# Nanobody variants against UPF0758 protein Noc_0236

The target is the MPN domain of UPF0758 protein Noc_0236 from Nitrosococcus oceani.

Target sequence: VLTDPQTTQRYLVARLRAYPFEVFSCLFLDNRHRVLAFEELFRGTIDGASVHPREVLKRALAHNAAAVILAHNHPSGVAEPSRADECITQRLKEALALVDIRVLDHIIVGDGETLSFAERGLL

Starting nanobody (VHH), numbered sequentially along the chain: QLQLVESGGGLVQAGGSLRLSCTASGSAKAMGWFRQGPGKEREFVAVILVSYGDTYYVDSVKGRFTISRDNAKNTLYLQMNSLKSEDTAVYYCAAVVDVAYPRKYWGKGTRVTVSS

The two are predicted to dock like this:
Amino acid sequence: VLTDPQTTQRYLVARLRAYPFEVFSCLFLDNRHRVLAFEELFRGTIDGASVHPREVLKRALAHNAAAVILAHNHPSGVAEPSRADECITQRLKEALALVDIRVLDHIIVGDGETLSFAERGLL
Amino acid sequence: QLQLVESGGGLVQAGGSLRLSCTASGSAKAMGWFRQGPGKEREFVAVILVSYGDTYYVDSVKGRFTISRDNAKNTLYLQMNSLKSEDTAVYYCAAVVDVAYPRKYWGKGTRVTVSS
């Protein structure tokens, strides 16, 4: 059973890189940042119409999560975040904060590269 | 430091309606309603994202309750229609001001009793 967040994140990156379309996923963590679950929640072009903060909130509460790591791939191979990626990240942070669930990072998976919102100061 | 004052609670017959209000002393990034029924833990009811207007509801109230906000008055509302006995609870307003260092502020609550 994979409860280590770094090992699970490496697995997620490899899995997301393989999709020929965008997949938005969440890694749900407990208050000690151990992995509770991983879910691929949305498929297709990631924007405000395709990513639904209500569903992320619902799933996070169902897992009794204390924190989440967001991840999605760019089939183009370029890991640079779009304005839509930044917007949805902020919307999710605001929605989840009311219920005491932290967004720890948003990882964008490109072709041979990844980008961390936290490392880039975008979070 | 942020103060939240609820009003509008009371006794209502099943099938009836109430509107709860919550006036905030300043601005917030997200505001919402929670409730605590007799012998139960406090539970999430609804949230509104202040800047974006997005709303989210627990399934048990979806379609019956509506959360809204008057930005000019810093006032949050919960319109509760088709009330049921299981909606009996103390309703609490909650707000988050800063998502980077989240601190949740709570009101003192307003009691809603739904009688048959």
């Amino acid at each position: 059973v994979l409860t280590d967040p770094q090992t699970t994140q490496r697995y997620l990156v490899a899995r997301l890189r393989a999709y020929p379309f965008e997949v938005f996923s969440c890694l749900f963590l407990d208050n000690r940042h151990r992995v509770l679950a991983f879910e691929e929640l949305f498929r297709g072009t990631i924007d405000g119409a395709s990513v639904h903060p209500r569903e992320v909130l619902k799933r996070a509460l169902a897992h009794n999560a204390a924190a989440v790591i967001l991840a999605h791939n760019h089939p183009s191979g370029v890991a640079e975040p779009s304005r839509a990626d930044e917007c949805i990240t902020q919307r999710l942070k605001e929605a989840l904060a009311l219920v005491d669930i932290r967004v720890l990072d948003h990882i964008i998976v490109g072709d041979g590269e990844t980008l961390s919102f936290a490392e880039r100061g975008l979070l | 430091q942020l103060q939240l004052v609820e009003s509008g609670g009371g006794l209502v017959q099943a099938g009836g309606s109430l509107r709860l209000s919550c006036t905030a002393s300043g601005s917030a990034k997200a505001m919402g309603w929670f409730r605590q029924g007799p012998g139960k833990e406090r539970e999430f009811v609804a949230v509104i994202l202040v800047s974006y207007g997005d709303t989210y509801y627990v399934d048990s109230v979806k379609g019956r309750f509506t959360i809204s906000r008057d930005n000019a008055k810093n006032t949050l509302y919960l319109q509760m229609n088709s009330l049921k006995s299981e909606d009996t609870a103390v309703y609490y307003c909650a707000a988050v001001v800063d998502v980077a260092y989240p601190r949740k502020y709570w009101g003192k609550g307003t009691r809603v009793t739904v009688s048959s």

All structures and binding outcomes here are computed rather than measured.

## Y52E

In this model, Y52E appears to leave the binder worse at binding than the starting design, which remains the template, the best design so far. Binder Y52 rests against target R91 and E94, whereas the variant cannot be placed reliably. Glutamate removes the ring and may also repel E94.

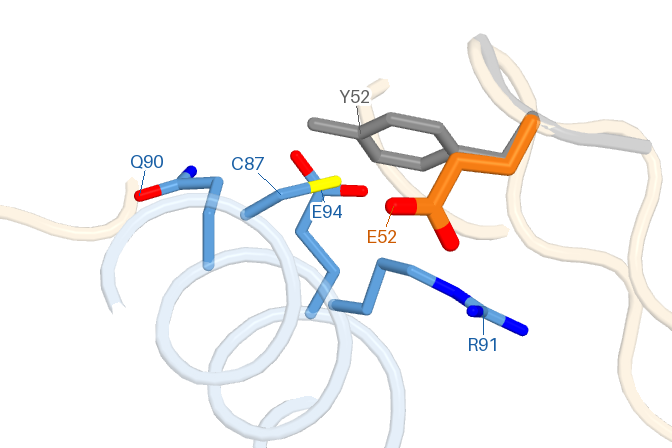
Y52E overlaid on the template's pose near target C87, Q90, R91 and E94, with the old side chain gray, the new one orange and target residues blue. Only one of the repeated predictions is pictured each time, with dashes for its possible hydrogen bonds; only those that persist from model to model count as bonds in the text.

## D54N

Predicted binding is greatly diminished in the D54N variant. Binder D54 forms a salt bridge with target R91, and with asparagine no dependable complex emerges. The two side chains are similar in size, so the lost charge is the likely cause.

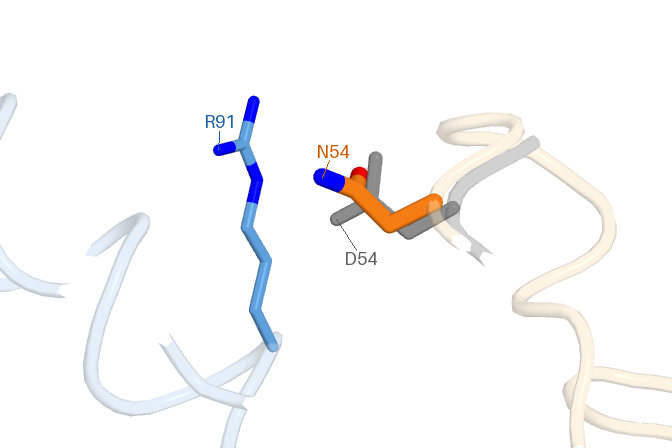
D54N beside target R91.

## G32S

With G32S, the binder's expected affinity falls sharply. Binder G32 only grazes target L98, and the variant has no well-defined binding position. There may be too little room near L98 for even a small side chain.

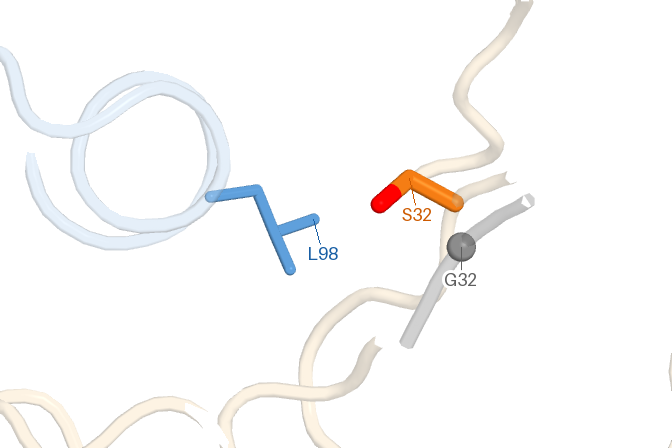
G32S beside target L98.

## V96I

V96I appears to leave modelled binding no better or worse, and the template keeps valine. Both side chains lie against target A97 and L98, so the extra carbon seems to fit without adding anything useful.

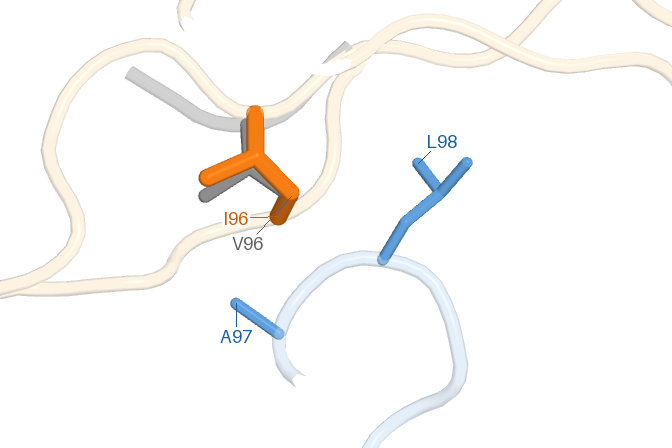
V96I with target A97 and L98.

## A94V

The A94V variant shows much diminished predicted binding. Binder A94 makes only slight contact with target L98, and valine leaves the complex uncertain. Its branched side chain probably crowds L98 or the binder's own neighbouring residues.

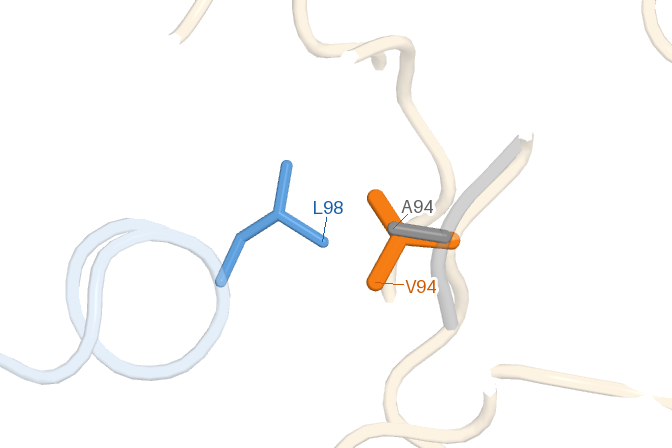
A94V next to target L98.

## Y56F

With Y56F, computed affinity holds steady, and the template keeps tyrosine. Binder Y56 meets target P53 and R54, while phenylalanine meets R54 and L57. The hydroxyl seems dispensable when a ring still covers this helix.

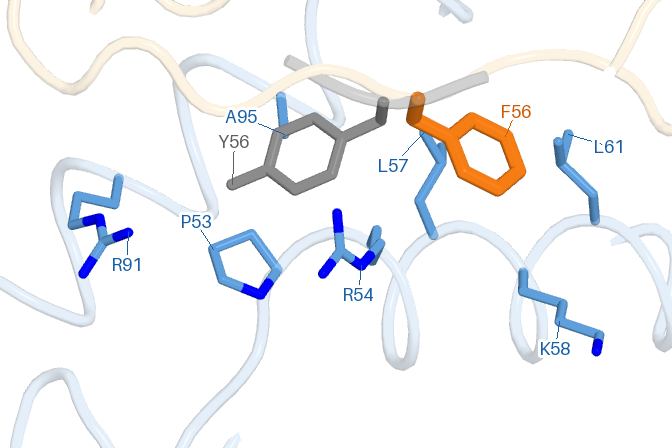
Y56F among target residues including P53, R54 and L57.

## V99L and K104R

Together, V99L and K104R appear to improve modelled binding, and this variant becomes the template. Binder V99 contacts target K93 and E94, while leucine here contacts only E94. Binder R104 keeps lysine's packing against target L98 and its hydrogen bond to that residue's backbone, but packing replaces the salt bridge to target D100. These contacts do not explain the gain, and neither substitution can be credited alone.

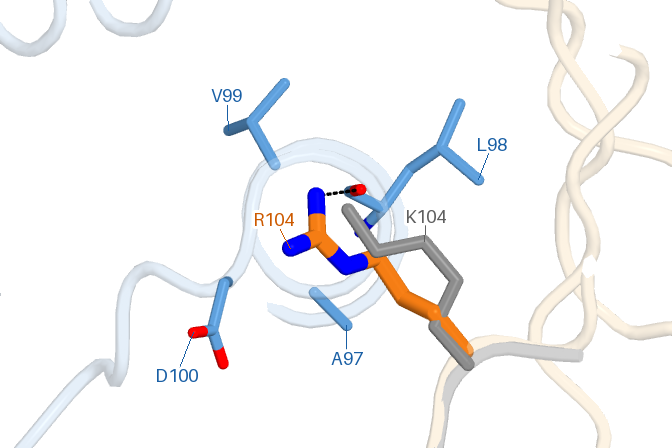
K104R with target A97, L98, V99 and D100.

## Y56D

Predicted binding is severely diminished in the Y56D variant. In the current template, binder Y56 covers target P53, R54 and L57, while aspartate gives no trustworthy arrangement. Since phenylalanine is tolerated, this patch probably needs a broad nonpolar surface, which a short, charged side chain cannot supply.

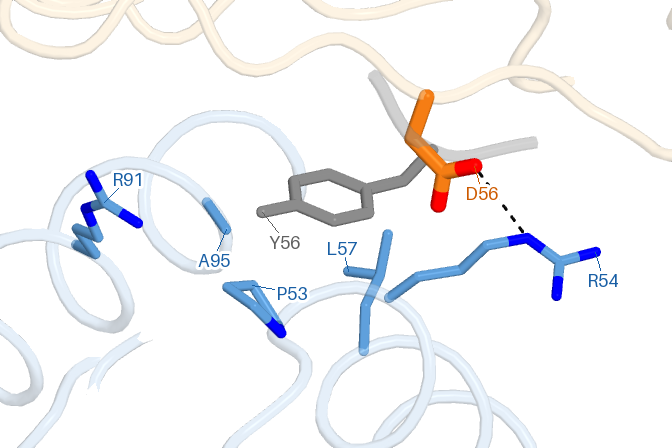
Y56D with target P53, R54, L57, R91 and A95.

## Y52W

With Y52W, expected affinity rises, and the substitution joins the template. Binder Y52 lies against target R91 and E94. Tryptophan keeps R91, extends to target C87 and Q90, and hydrogen-bonds to E94. The larger ring plausibly helps by covering more of the helix while offering an NH donor.

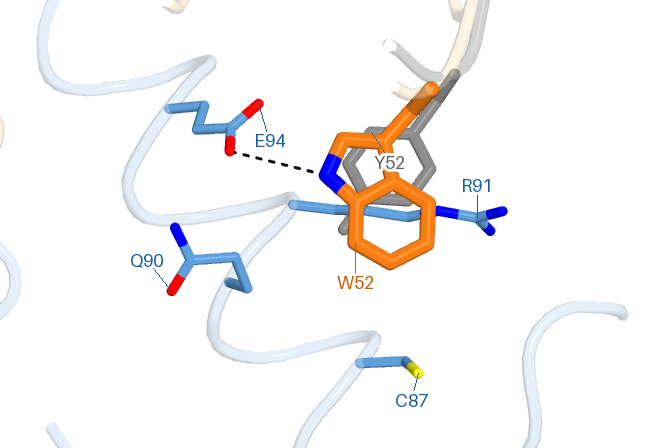
Y52W with target C87, Q90, R91 and E94.

## R104Y

In this model, R104Y appears to leave the binder far worse at binding. Binder R104 hydrogen-bonds to the backbone of target L98 and lies against L98 and D100, but the variant finds no convincing position. Lysine and arginine both serve here, suggesting that a flexible, positive side chain suits this helix end and its acidic neighbour better than a rigid ring.

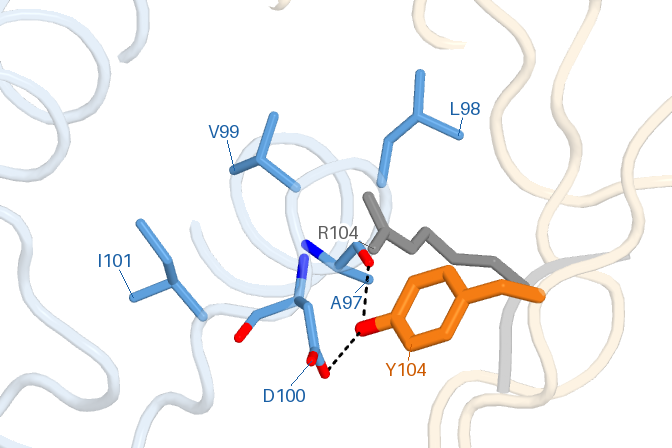
R104Y with target residues A97 through I101.

## A94T and L99Y

The variant carrying A94T and L99Y has greatly diminished predicted binding. In the template, binder A94 brushes target L98, and binder L99 now reaches both target K93 and E94. The variant's placement is uncertain. Threonine is branched like valine and may repeat the crowding suspected for A94V, though the tyrosine could also contribute.

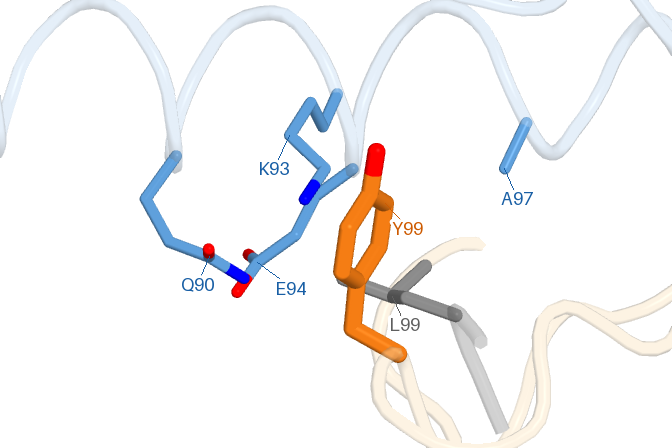
L99Y with target Q90, K93, E94 and A97.

## L49Y and Y56F

With L49Y and Y56F, computed affinity falls steeply. Binder L49 sits against target R91, E94 and A95, and binder Y56 against target P53, R54, L57 and A95. The variant yields no reliable complex. Y56F alone is neutral on an earlier template, which points to L49Y, whose ring may be too bulky for leucine's space.

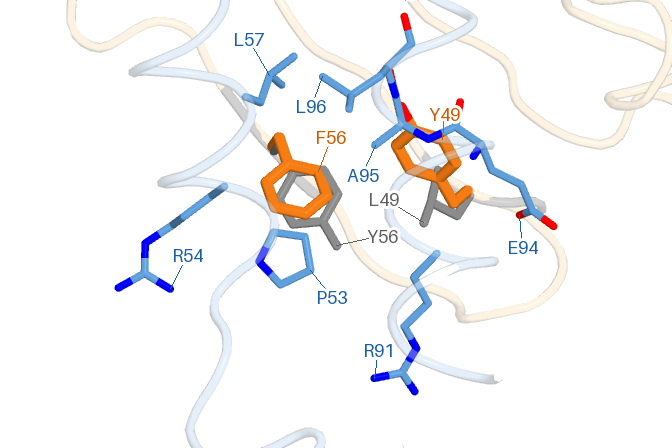
L49Y and Y56F overlaid on the template's pose, near target residues including P53, R54, R91, E94 and A95.

## S51R

S51R appears to leave the binder better at binding in this model, and it enters the template. Binder S51 only skims target E94, and arginine makes no persistent target contact. Longer-range attraction to E94 is possible, but the contacts do not account for the improvement.

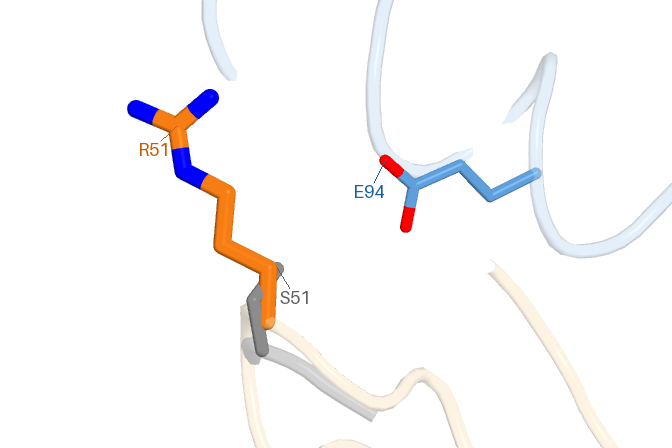
S51R near target E94.

## L49K

Predicted binding is strongly diminished in the L49K variant. Binder L49 nestles against target R91, E94 and A95, whereas lysine leaves the binding position unresolved. Although E94 could attract it, burying a positive charge close to R91 probably costs more.

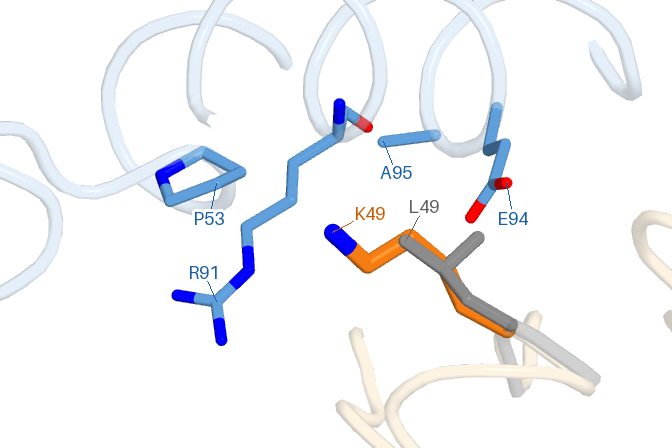
L49K with target P53, R91, E94 and A95.

## L49I and A95G

With L49I and A95G, expected affinity falls a long way. Binder I49 keeps leucine's contacts with target E94 and A95 but loses R91. Binder residue 95 just grazes target L98 as either alanine or glycine. The lost packing or a looser backbone at the glycine could be responsible, and this variant cannot separate them.

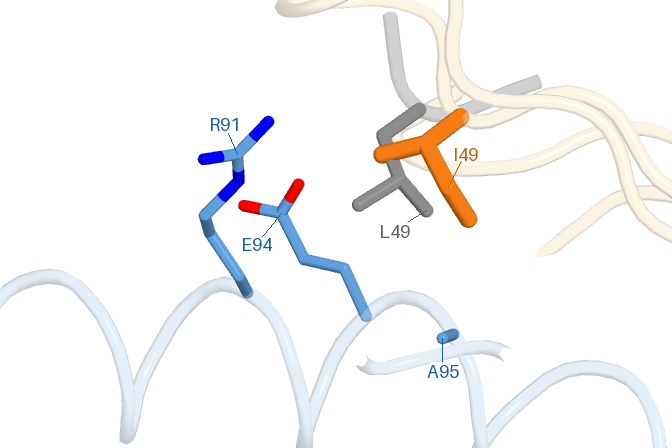
L49I with target R91, E94 and A95.

## A30H and W52D

In this model, A30H with W52D appears to leave binding far worse, with no credible placement on the target. In the template, binder A30 lightly touches target E94 and L98, while binder W52 covers target C87, Q90 and R91 and hydrogen-bonds to E94. Trading that ring for an acid echoes Y52E, but histidine may also crowd the interface.

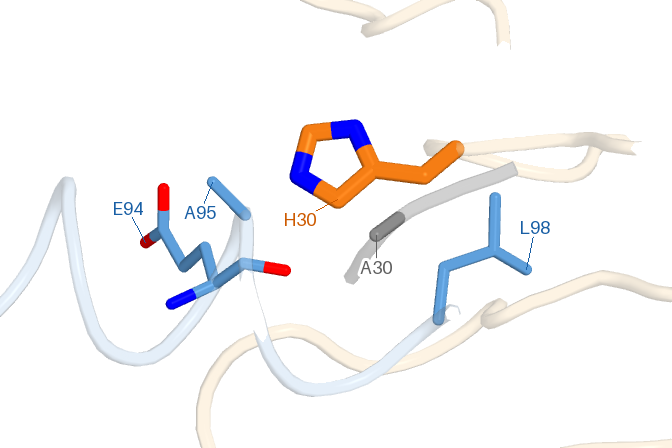
A30H with target E94, A95 and L98.

## K29S and W52F

Predicted binding is diminished in the variant with K29S and W52F, so the template stands. Binder residue 29 has only marginal contact with target E94 either way. Binder F52 still covers target C87, Q90 and R91, but simple packing replaces the hydrogen bond to E94. Binder L99 also loses target K93. The missing hydrogen bond is a plausible cause, although K29S also removes a positive charge near E94.

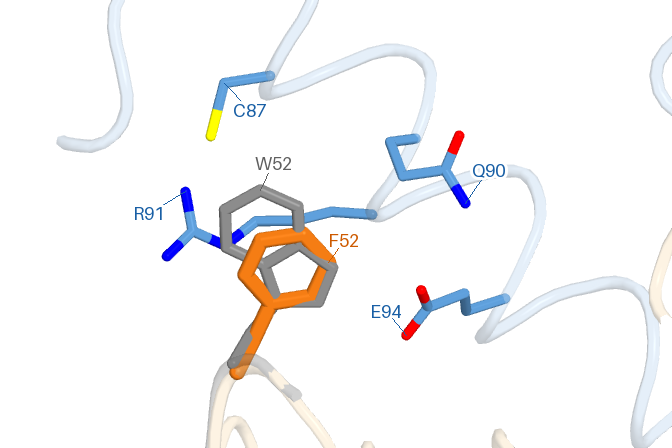
W52F with target C87, Q90, R91 and E94.

## Final design: S51R, Y52W, V99L and K104R

The best design overall carries S51R, Y52W, V99L and K104R. It is predicted to bind far better than the starting design, and its interface is modelled with confidence.

Final sequence: QLQLVESGGGLVQAGGSLRLSCTASGSAKAMGWFRQGPGKEREFVAVILVRWGDTYYVDSVKGRFTISRDNAKNTLYLQMNSLKSEDTAVYYCAAVVDLAYPRRYWGKGTRVTVSS

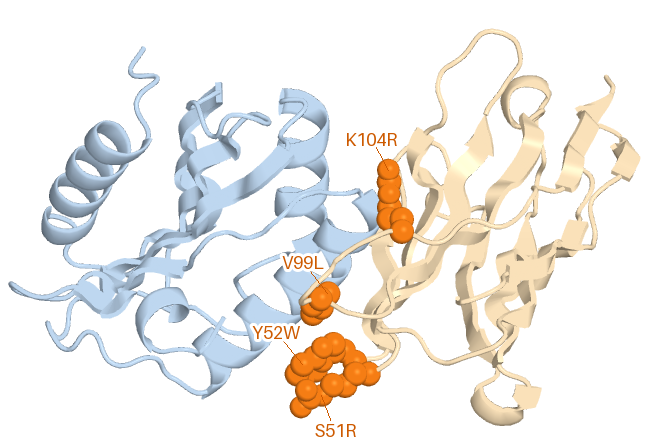
The whole final complex, with the target pale blue, the binder pale orange and the side chains that differ from the start as orange spheres.

## What this target wants from a binder

The predictions favor a nonpolar surface around target L98, supplied by binder F34, V47 and V96, with binder F44 covering target L57, L61 and V99. Isoleucine serves equally well at binder position 96. Along the target helix bearing R91 and E94, the preferred binder residues are leucine at 49, tryptophan at 52 and negatively charged aspartate at 54.

On the other target helix, the predictions favor tyrosine or phenylalanine at binder position 56, while binder D59 pairs with target K58. Binder position 104 suits a long, positive side chain that reaches the backbone of target L98. Binder R104 and L99 are favored as a pair, and binder R51 helps without a clear contact.

The predictions argue against enlarging binder G32 or A94, putting acids at 52 or 56, neutralizing D54, placing a charge or probably a bulky ring at 49, and using tyrosine at 104.